The target is a bacterial Tox-REase-5 domain-containing protein.

Target sequence: MSARSAAYQSRITGRPADINYVVAGVKFDGFDEERGALLEAKGPGYATFVRMGGSDTAKGLVSQAERQLDATSRKLPIEWHFAEEIAALAVIKLFKFRDVTHISVIYTP

Starting nanobody, numbered sequentially along its chain: QVQLVESGGGLVQAEGSLRLSCLVSGDIFRLYLLGWYRQAPGKQREFVARIDSLGNTNYADSVRGRFTISKDNSKKTLYLQMGSLQPEDTAVYYCSLVSWGDYWGQGTQVTVSS

Co-folded model of the target and the binder:
């Protein structure tokens, strides 16, 4: 994980980037106690791969989302924070196309 | 770069109602984590309510059941409907991009008289 990605994750979660929150064997970047939300931080660099449109990349994101939803039985809020506006827009479209629900896609630069 | 402009504050009698608005100048308004904070004289700024990109809401205990946060994506506007207002709700109310750290508008004054 790059220094920029680690710094972004730490800013989103409020904890060192090597600290994870695990639910039913599935990793989340953090948990916000005030919001009661599990956190995923998608730092710089995601806009490039989304523009390229690789199906393996899209499958990977959907697979991660589905594992997180299954782990929480869709009962805990899940927030995916994106450092890049274009990446956030692309993933919300992907989630709509693949019928991924119950994950908040949030632009947080 | 993103502007937050609060409006709708004013003087209202206890048990009255008021609706605050916040116009947000962002291209991807629907993907912001948005909230309201308030600051009474001599006190720390405190959380009031927030709404996420799916419409999930959360409220401070002191306002739960009396205040309703909502948004209109097409108008890029965040709302706070305040009911059953009490003098202790008197404060400057701030619209915020919650996940952006200390990112607030100029605020709008709400004064509740008895």
């Amino acid at each position: 994980m790059s220094a920029r990605s680690a710094a972004y994750q730490s800013r989103i979660t409020g904890r060192p980037a090597d600290i994870n929150y695990v639910v039913a064997g599935v990793k989340f970047d953090g948990f916000d106690e005030e919001r009661g939300a599990l956190l995923e931080a998608k730092g710089p660099g995601y806009a490039t791969f989304v523009r390229m449109g690789g199906s393996d990349t899209a499958k990977g994101l959907v697979s991660q989302a589905e594992r997180q939803l299954d782990a929480t039985s869709r009962k805990l809020p899940i927030e995916w924070h994106f450092a890049e506006e274009i990446a956030a827009l692309a993933v919300i479209k992907l989630f709509k196309f693949r019928d991924v629900t119950h994950i908040s896609v949030i632009y947080t630069p | 770069q993103v502007q937050l402009v609060e409006s709708g504050g004013g003087l209202v009698q206890a048990e009255g109602s008021l609706r605050l608005s916040c116009l947000v100048s962002g291209d991807i308004f629907r993907l912001y984590l948005l909230g309201w904070y308030r600051q009474a004289p001599g006190k720390q700024r405190e959380f009031v309510a927030r709404i996420d990109s799916l419409g999930n809401t959360n409220y401070a205990d002191s306002v739960r059941g009396r205040f309703t946060i909502s948004k209109d994506n097409s108008k890029k506007t965040l709302y706070l409907q305040m009911g059953s207002l009490q003098p202790e709700d008197t404060a400057v109310y701030y619209c915020s991009l919650v996940s952006w750290g200390d990112y607030w508008g100029q605020g709008t004054q709400v004064t509740v008289s008895s």

Every structure and every effect on binding described here is a computed prediction, not a measurement.

## Design 1: Asp52

Problem: The starting nanobody is our first reference. Its Asp52, in CDR2, rests against and hydrogen-bonds to the target's Ser104. Does glutamate in place of Asp52 cost us any predicted binding?

Solution: Yes, a great deal, and the model no longer places the binder reliably. Glutamate keeps the charge but is longer, so it may overshoot Ser104.

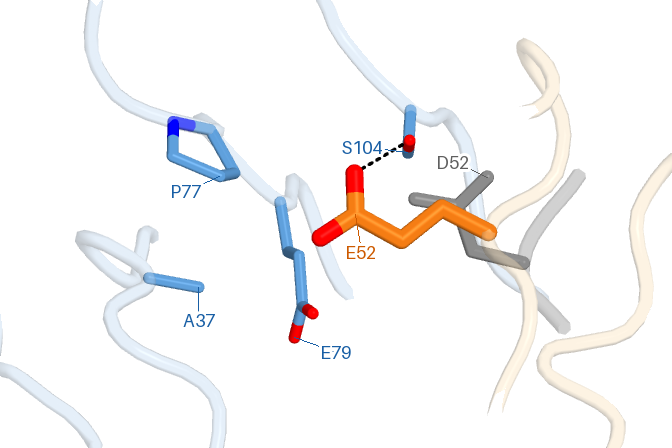
Glutamate in place of Asp52 near target Pro77, Glu79 and Ser104, with the old side chain gray, the new one orange and target residues blue. Only one of the repeated predictions is pictured each time, with dashes for its possible hydrogen bonds; the text counts only contacts that most of the models share.

## Design 2: Ser99

Problem: The binder's Ser99, in CDR3, touches and hydrogen-bonds to target Thr108. Might asparagine in place of Ser99 make a weaker predicted binder?

Solution: Yes, a much weaker one, with no dependable docking. Asparagine can also hydrogen-bond, so its extra bulk is the likelier trouble.

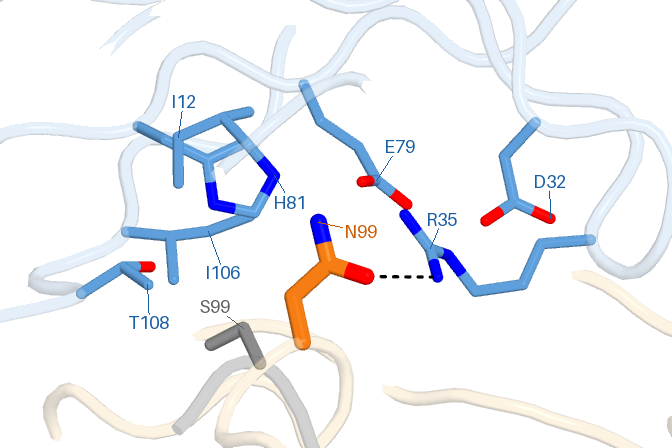
Asparagine in place of Ser99, with target Arg35, His81, Ile106 and Thr108.

## Design 3: Leu33

Problem: Leu33, in the binder's CDR1, lies against target Arg35 and Ile106. Is glutamine in place of Leu33 expected to increase affinity?

Solution: No, a large decrease is expected, and the binder's position becomes uncertain. A polar amide is probably a poor partner for isoleucine and the hydrocarbon stem of arginine.

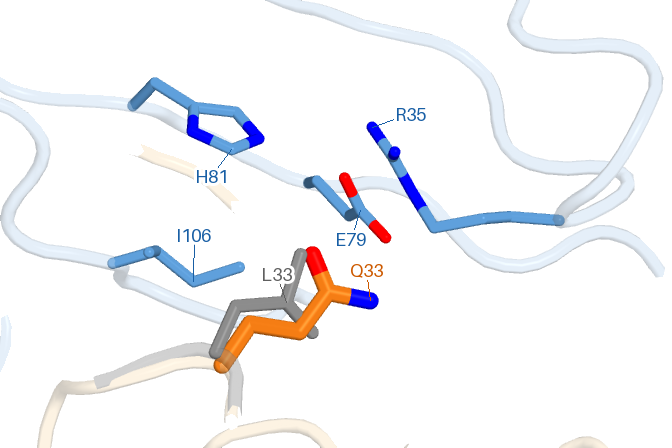
Glutamine in place of Leu33, laid onto the reference pose beside target Arg35 and Ile106.

## Design 4: Leu31

Problem: Leu31, in CDR1, nestles against the target's helical Ala88, Leu89 and Ile92, while its backbone hydrogen-bonds to that of target Tyr107. What is the net predicted effect of lysine in place of Leu31?

Solution: A large loss of binding. No trustworthy arrangement emerges, plausibly because burying a charge in this hydrophobic patch is costly.

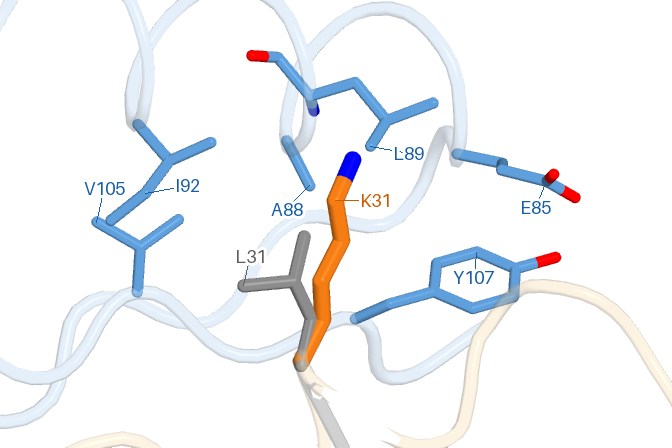
Lysine in place of Leu31, overlaid on the reference pose with target Ala88, Leu89, Ile92 and Tyr107.

## Design 5: Leu31

Problem: Consider the same leucine and the same helical patch. Does asparagine in place of Leu31 cost us any predicted binding?

Solution: Yes, binding is lost, and the docking is again uncertain. Asparagine is neutral and near leucine in size, which suggests that polarity alone is unwelcome here.

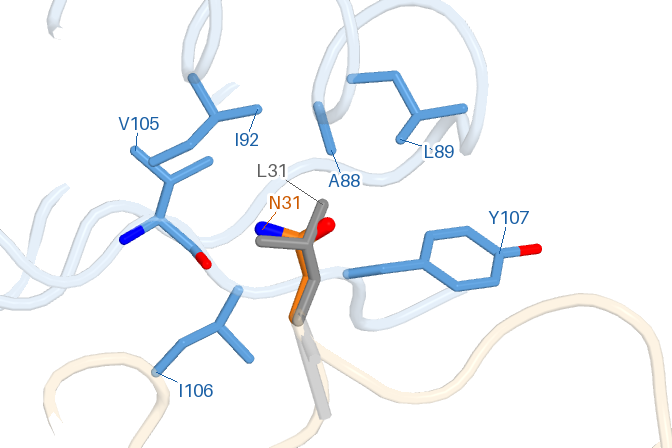
Asparagine in place of Leu31, overlaid on the reference pose with target Ala88, Leu89, Ile92 and Tyr107.

## Design 6: Tyr32

Problem: Tyr32, in CDR1, only grazes target Tyr107. Would phenylalanine in place of Tyr32 make a weaker binder in the model?

Solution: Yes, a weaker one. The new ring grazes Tyr107 as before, and the binder's Asn58 even gains a hydrogen bond to the backbone of target Glu34. These contacts do not explain the decline.

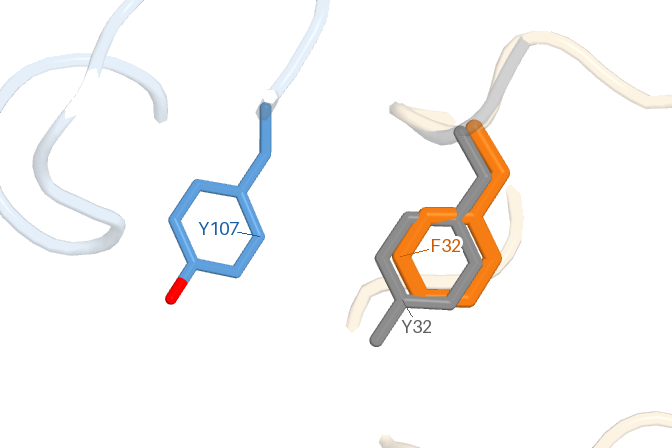
Phenylalanine in place of Tyr32, beside target Tyr107.

## Design 7: Ser53

Problem: Ser53, in CDR2, hydrogen-bonds to the backbone of Val105 in a target strand. Is proline in place of Ser53 expected to increase affinity?

Solution: Yes, a large increase is expected, and this design becomes the reference. Proline gives up the hydrogen bond and settles against target Ile106. Its compact nonpolar ring probably suits that neighbor, and may also steady the loop.

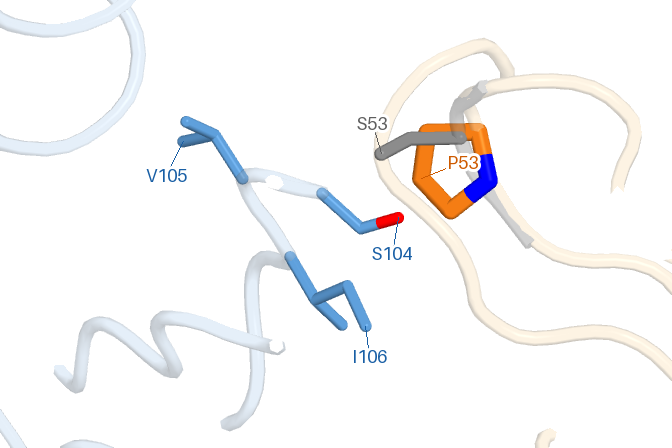
Proline in place of Ser53, with target Ser104, Val105 and Ile106.

## Design 8: Trp100

Problem: Trp100, in CDR3, spreads over target Tyr107, Thr108 and Pro109 and hydrogen-bonds to the Tyr107 backbone. What is the net predicted effect of threonine in place of Trp100?

Solution: A net loss of binding. Threonine reaches only Thr108, and the binder shifts. Its Tyr32 and Phe47 gain contacts with target Tyr107 and Glu34 respectively, but Leu31 leaves Ile92, and Leu33 and Arg50 leave Arg35. The broad indole ring seems to anchor the whole arrangement.

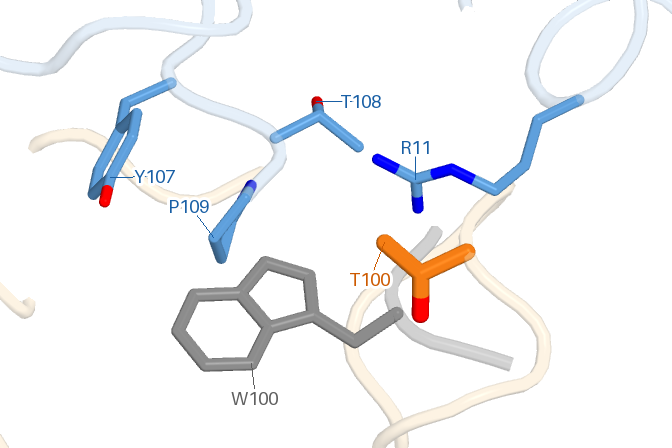
Threonine in place of Trp100, with target Tyr107, Thr108 and Pro109.

## Design 9: Leu54

Problem: Leu54, in CDR2, sits against target His102, Ile103 and Ser104, where a loop enters the strand. Does arginine in place of Leu54 cost us any predicted binding?

Solution: Yes, a lot, and the model cannot settle on a placement. A long, charged side chain probably cannot reproduce leucine's snug fit.

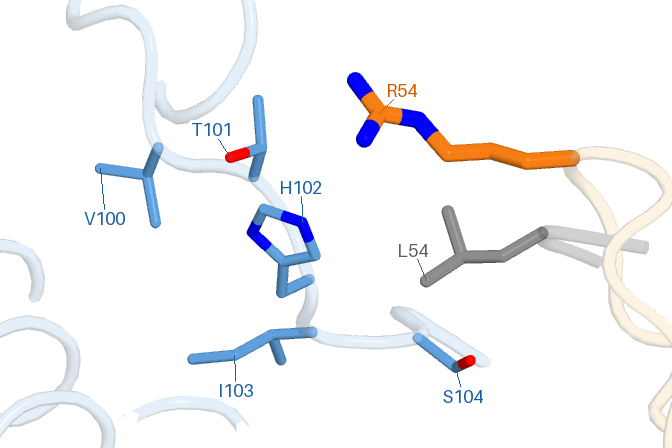
Arginine in place of Leu54, with target His102, Ile103 and Ser104.

## Design 10: Arg50

Problem: In the reference, Arg50 of CDR2 forms a salt bridge with target Glu34 and leans on target Arg35. Might proline in place of Arg50 make a weaker predicted binder?

Solution: Not weaker; stronger, in fact, and this design becomes the reference, carrying both prolines. Pro50 still touches Arg35, and the binder's Phe47, Asp52 and Asn56 gain packing against target Glu34, Ser104 and Pro77 respectively, while Ser99 lets go of Thr108. Removing a bulky positive residue from beside Arg35 may be worth more than the salt bridge.

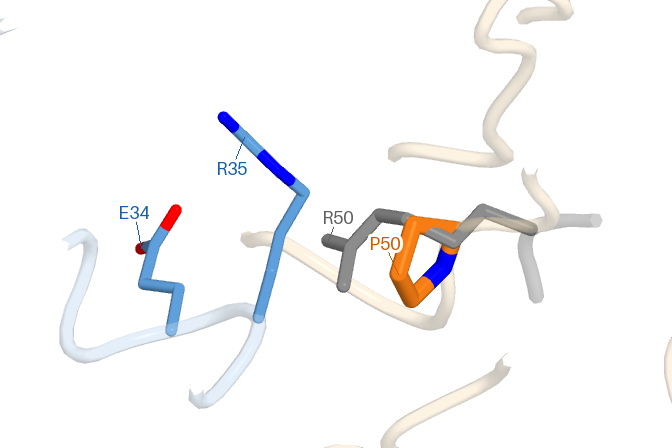
Proline in place of Arg50, with target Glu34 and Arg35.

## Design 11: Asn58

Problem: Asn58, in CDR2, hydrogen-bonds to the backbone of target Glu34 and touches Arg35. Is aspartate in place of Asn58 expected to increase affinity?

Solution: No, a large decrease is expected, with no reliable docking. Aspartate has a similar shape but lacks the amide's hydrogen-bond donor, and target Glu33 and Glu34 may repel its charge.

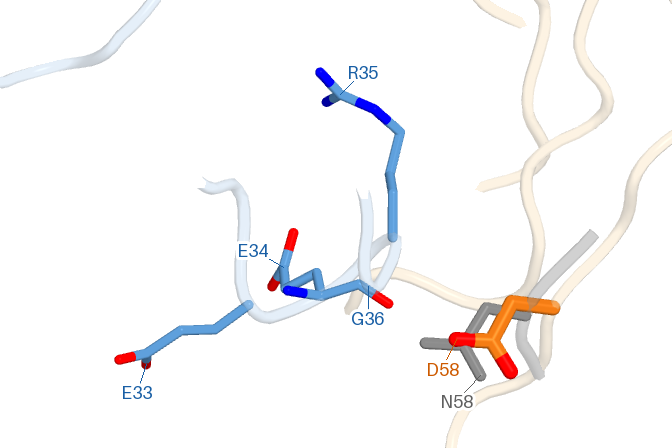
Aspartate in place of Asn58, laid onto the reference pose with target Glu33, Glu34 and Arg35.

## Design 12: Trp100

Problem: Trp100 still covers target Tyr107 through Pro109 and hydrogen-bonds to the Tyr107 backbone. What is the net predicted effect of isoleucine in place of Trp100?

Solution: A large loss of binding. Isoleucine touches only Pro109. Binder Leu31 trades Ile92 for Glu85 and Pro50 leaves Arg35, while framework Phe47 meets Arg35 and Arg45 forms a salt bridge with Glu34. Hydrophobicity alone seems insufficient: like threonine, isoleucine lacks tryptophan's reach and ring NH.

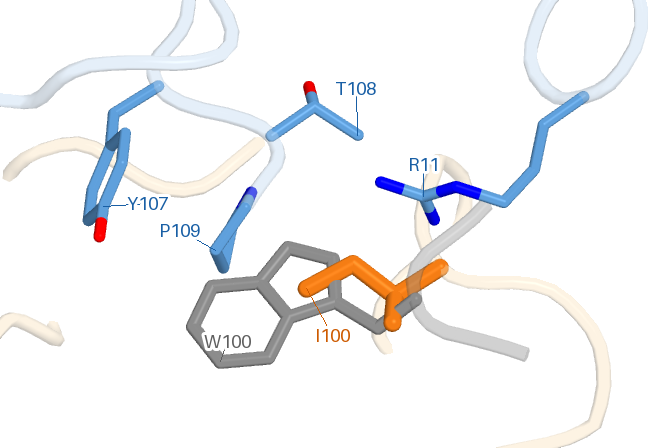
Isoleucine in place of Trp100, with target Tyr107, Thr108 and Pro109.

## Design 13: Ser99

Problem: In the current reference, the backbone of Ser99 hydrogen-bonds to Arg11 on a target helix. Does threonine in place of Ser99 cost us any predicted binding?

Solution: Yes, a great deal. Threonine merely brushes Arg11 and Thr108. Binder Tyr32 gains contact with Tyr107, but Trp100 loses Thr108 and Asn56 loses Pro77. Together with asparagine, this suggests little room for anything larger than serine.

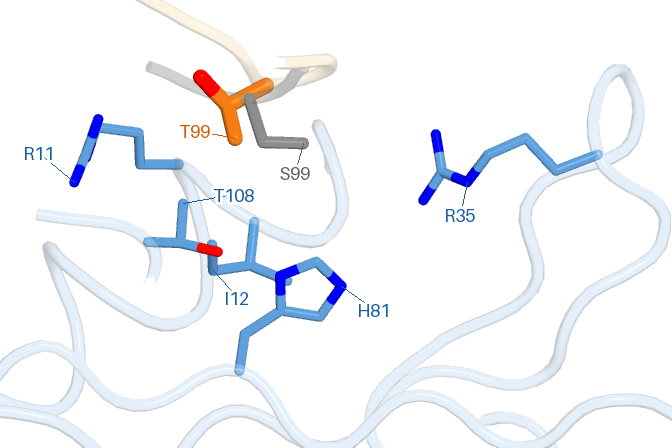
Threonine in place of Ser99, with target Arg11, Ile12 and Thr108.

## Design 14: Arg30

Problem: Arg30, in CDR1, skims target Leu89 and Ile92. Would serine in place of Arg30 make a weaker binder in the model?

Solution: Not weaker, just about equivalent, so the reference stays. Serine makes no lasting contact with the target, and the arginine was probably contributing little.

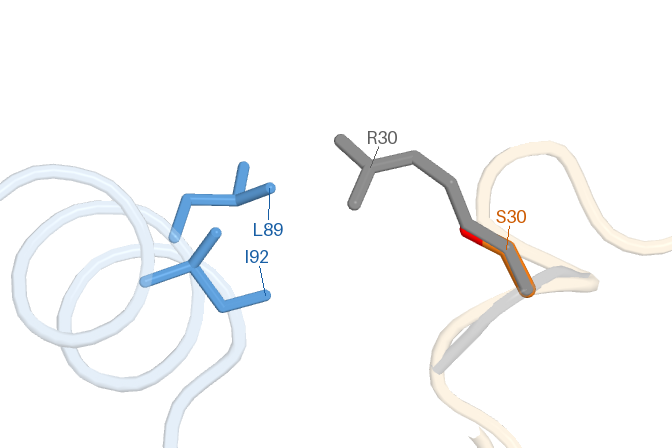
Serine in place of Arg30, near target Leu89 and Ile92.

## Design 15: Pro53

Problem: The binder's Pro53 rests on target Ile106. Is tryptophan in place of Pro53 expected to increase affinity?

Solution: No, a large decrease is expected, and the binder's placement becomes doubtful. A site that accepts serine and prefers proline may be too tight for an indole, and any stiffening from proline is lost too.

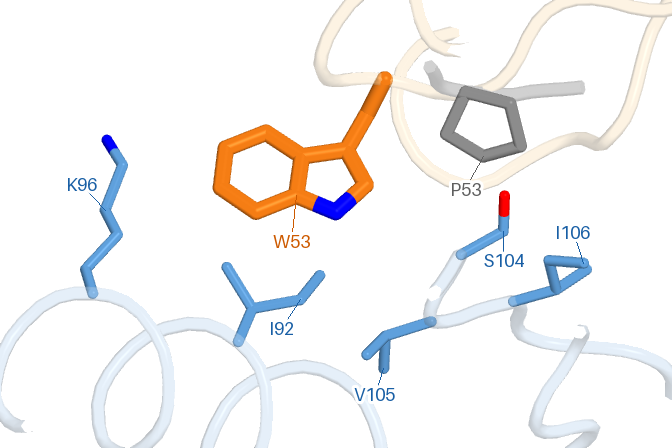
Tryptophan in place of Pro53, with target Ile92, Lys96, Val105 and Ile106.

## Design 16: Leu31

Problem: Leu31 now contacts target Leu89 and Ile92 and keeps its backbone hydrogen bond to Tyr107. What is the net predicted effect of tyrosine in place of Leu31?

Solution: A net loss of binding. Tyrosine keeps all these contacts, so they do not explain the result. Like lysine and asparagine, it brings a polar group, and its flat ring may fit less well than leucine.

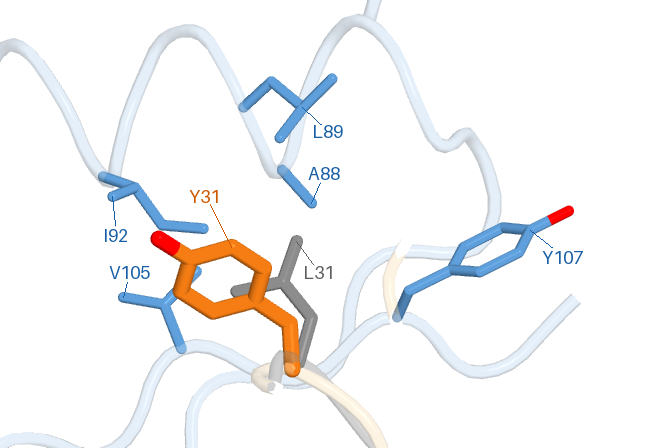
Tyrosine in place of Leu31, with target Leu89, Ile92 and Tyr107.

## What the target wants

The best design overall is design 10, with proline in place of both Arg50 and Ser53. It is predicted to bind far better than the starting nanobody, with a confidently modelled interface.

Final sequence: QVQLVESGGGLVQAEGSLRLSCLVSGDIFRLYLLGWYRQAPGKQREFVAPIDPLGNTNYADSVRGRFTISKDNSKKTLYLQMGSLQPEDTAVYYCSLVSWGDYWGQGTQVTVSS

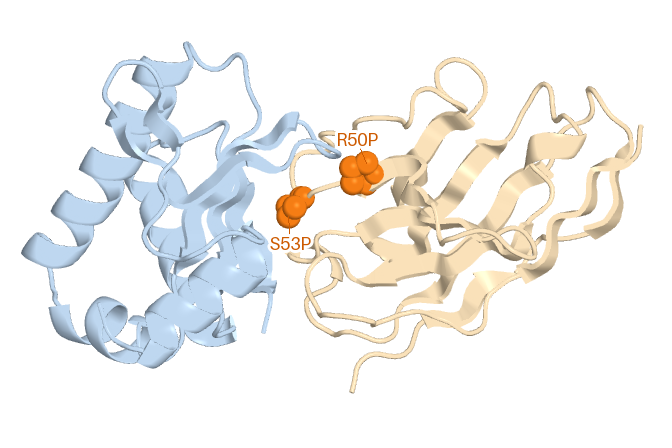
The final complex, with the target pale blue, the binder pale orange and the substituted side chains shown as orange spheres.

The predictions favor a binder that follows the target's strand from Ser104 to Thr108. That takes a short aspartate at position 52 to hydrogen-bond with Ser104, compact proline at 53 and nonpolar leucine at 33 against Ile106, and broad tryptophan at 100 over Tyr107 through Pro109. Leucine is also favored at 54, by target His102 and Ile103, and at 31, against the helical Leu89 and Ile92. The binder's Ile28 contacts Glu85 and Tyr107, though it was never varied.

At the target's Glu34 and Arg35 loop, the predictions prefer proline to arginine at binder position 50, and neutral asparagine to aspartate at 58. They favor small serine at 99 and tyrosine over phenylalanine at 32, while position 30 accepts either arginine or serine. They argue against polar or charged replacements for the three leucines, added bulk at 52 or 99, a large ring at 53, and a smaller side chain at 100.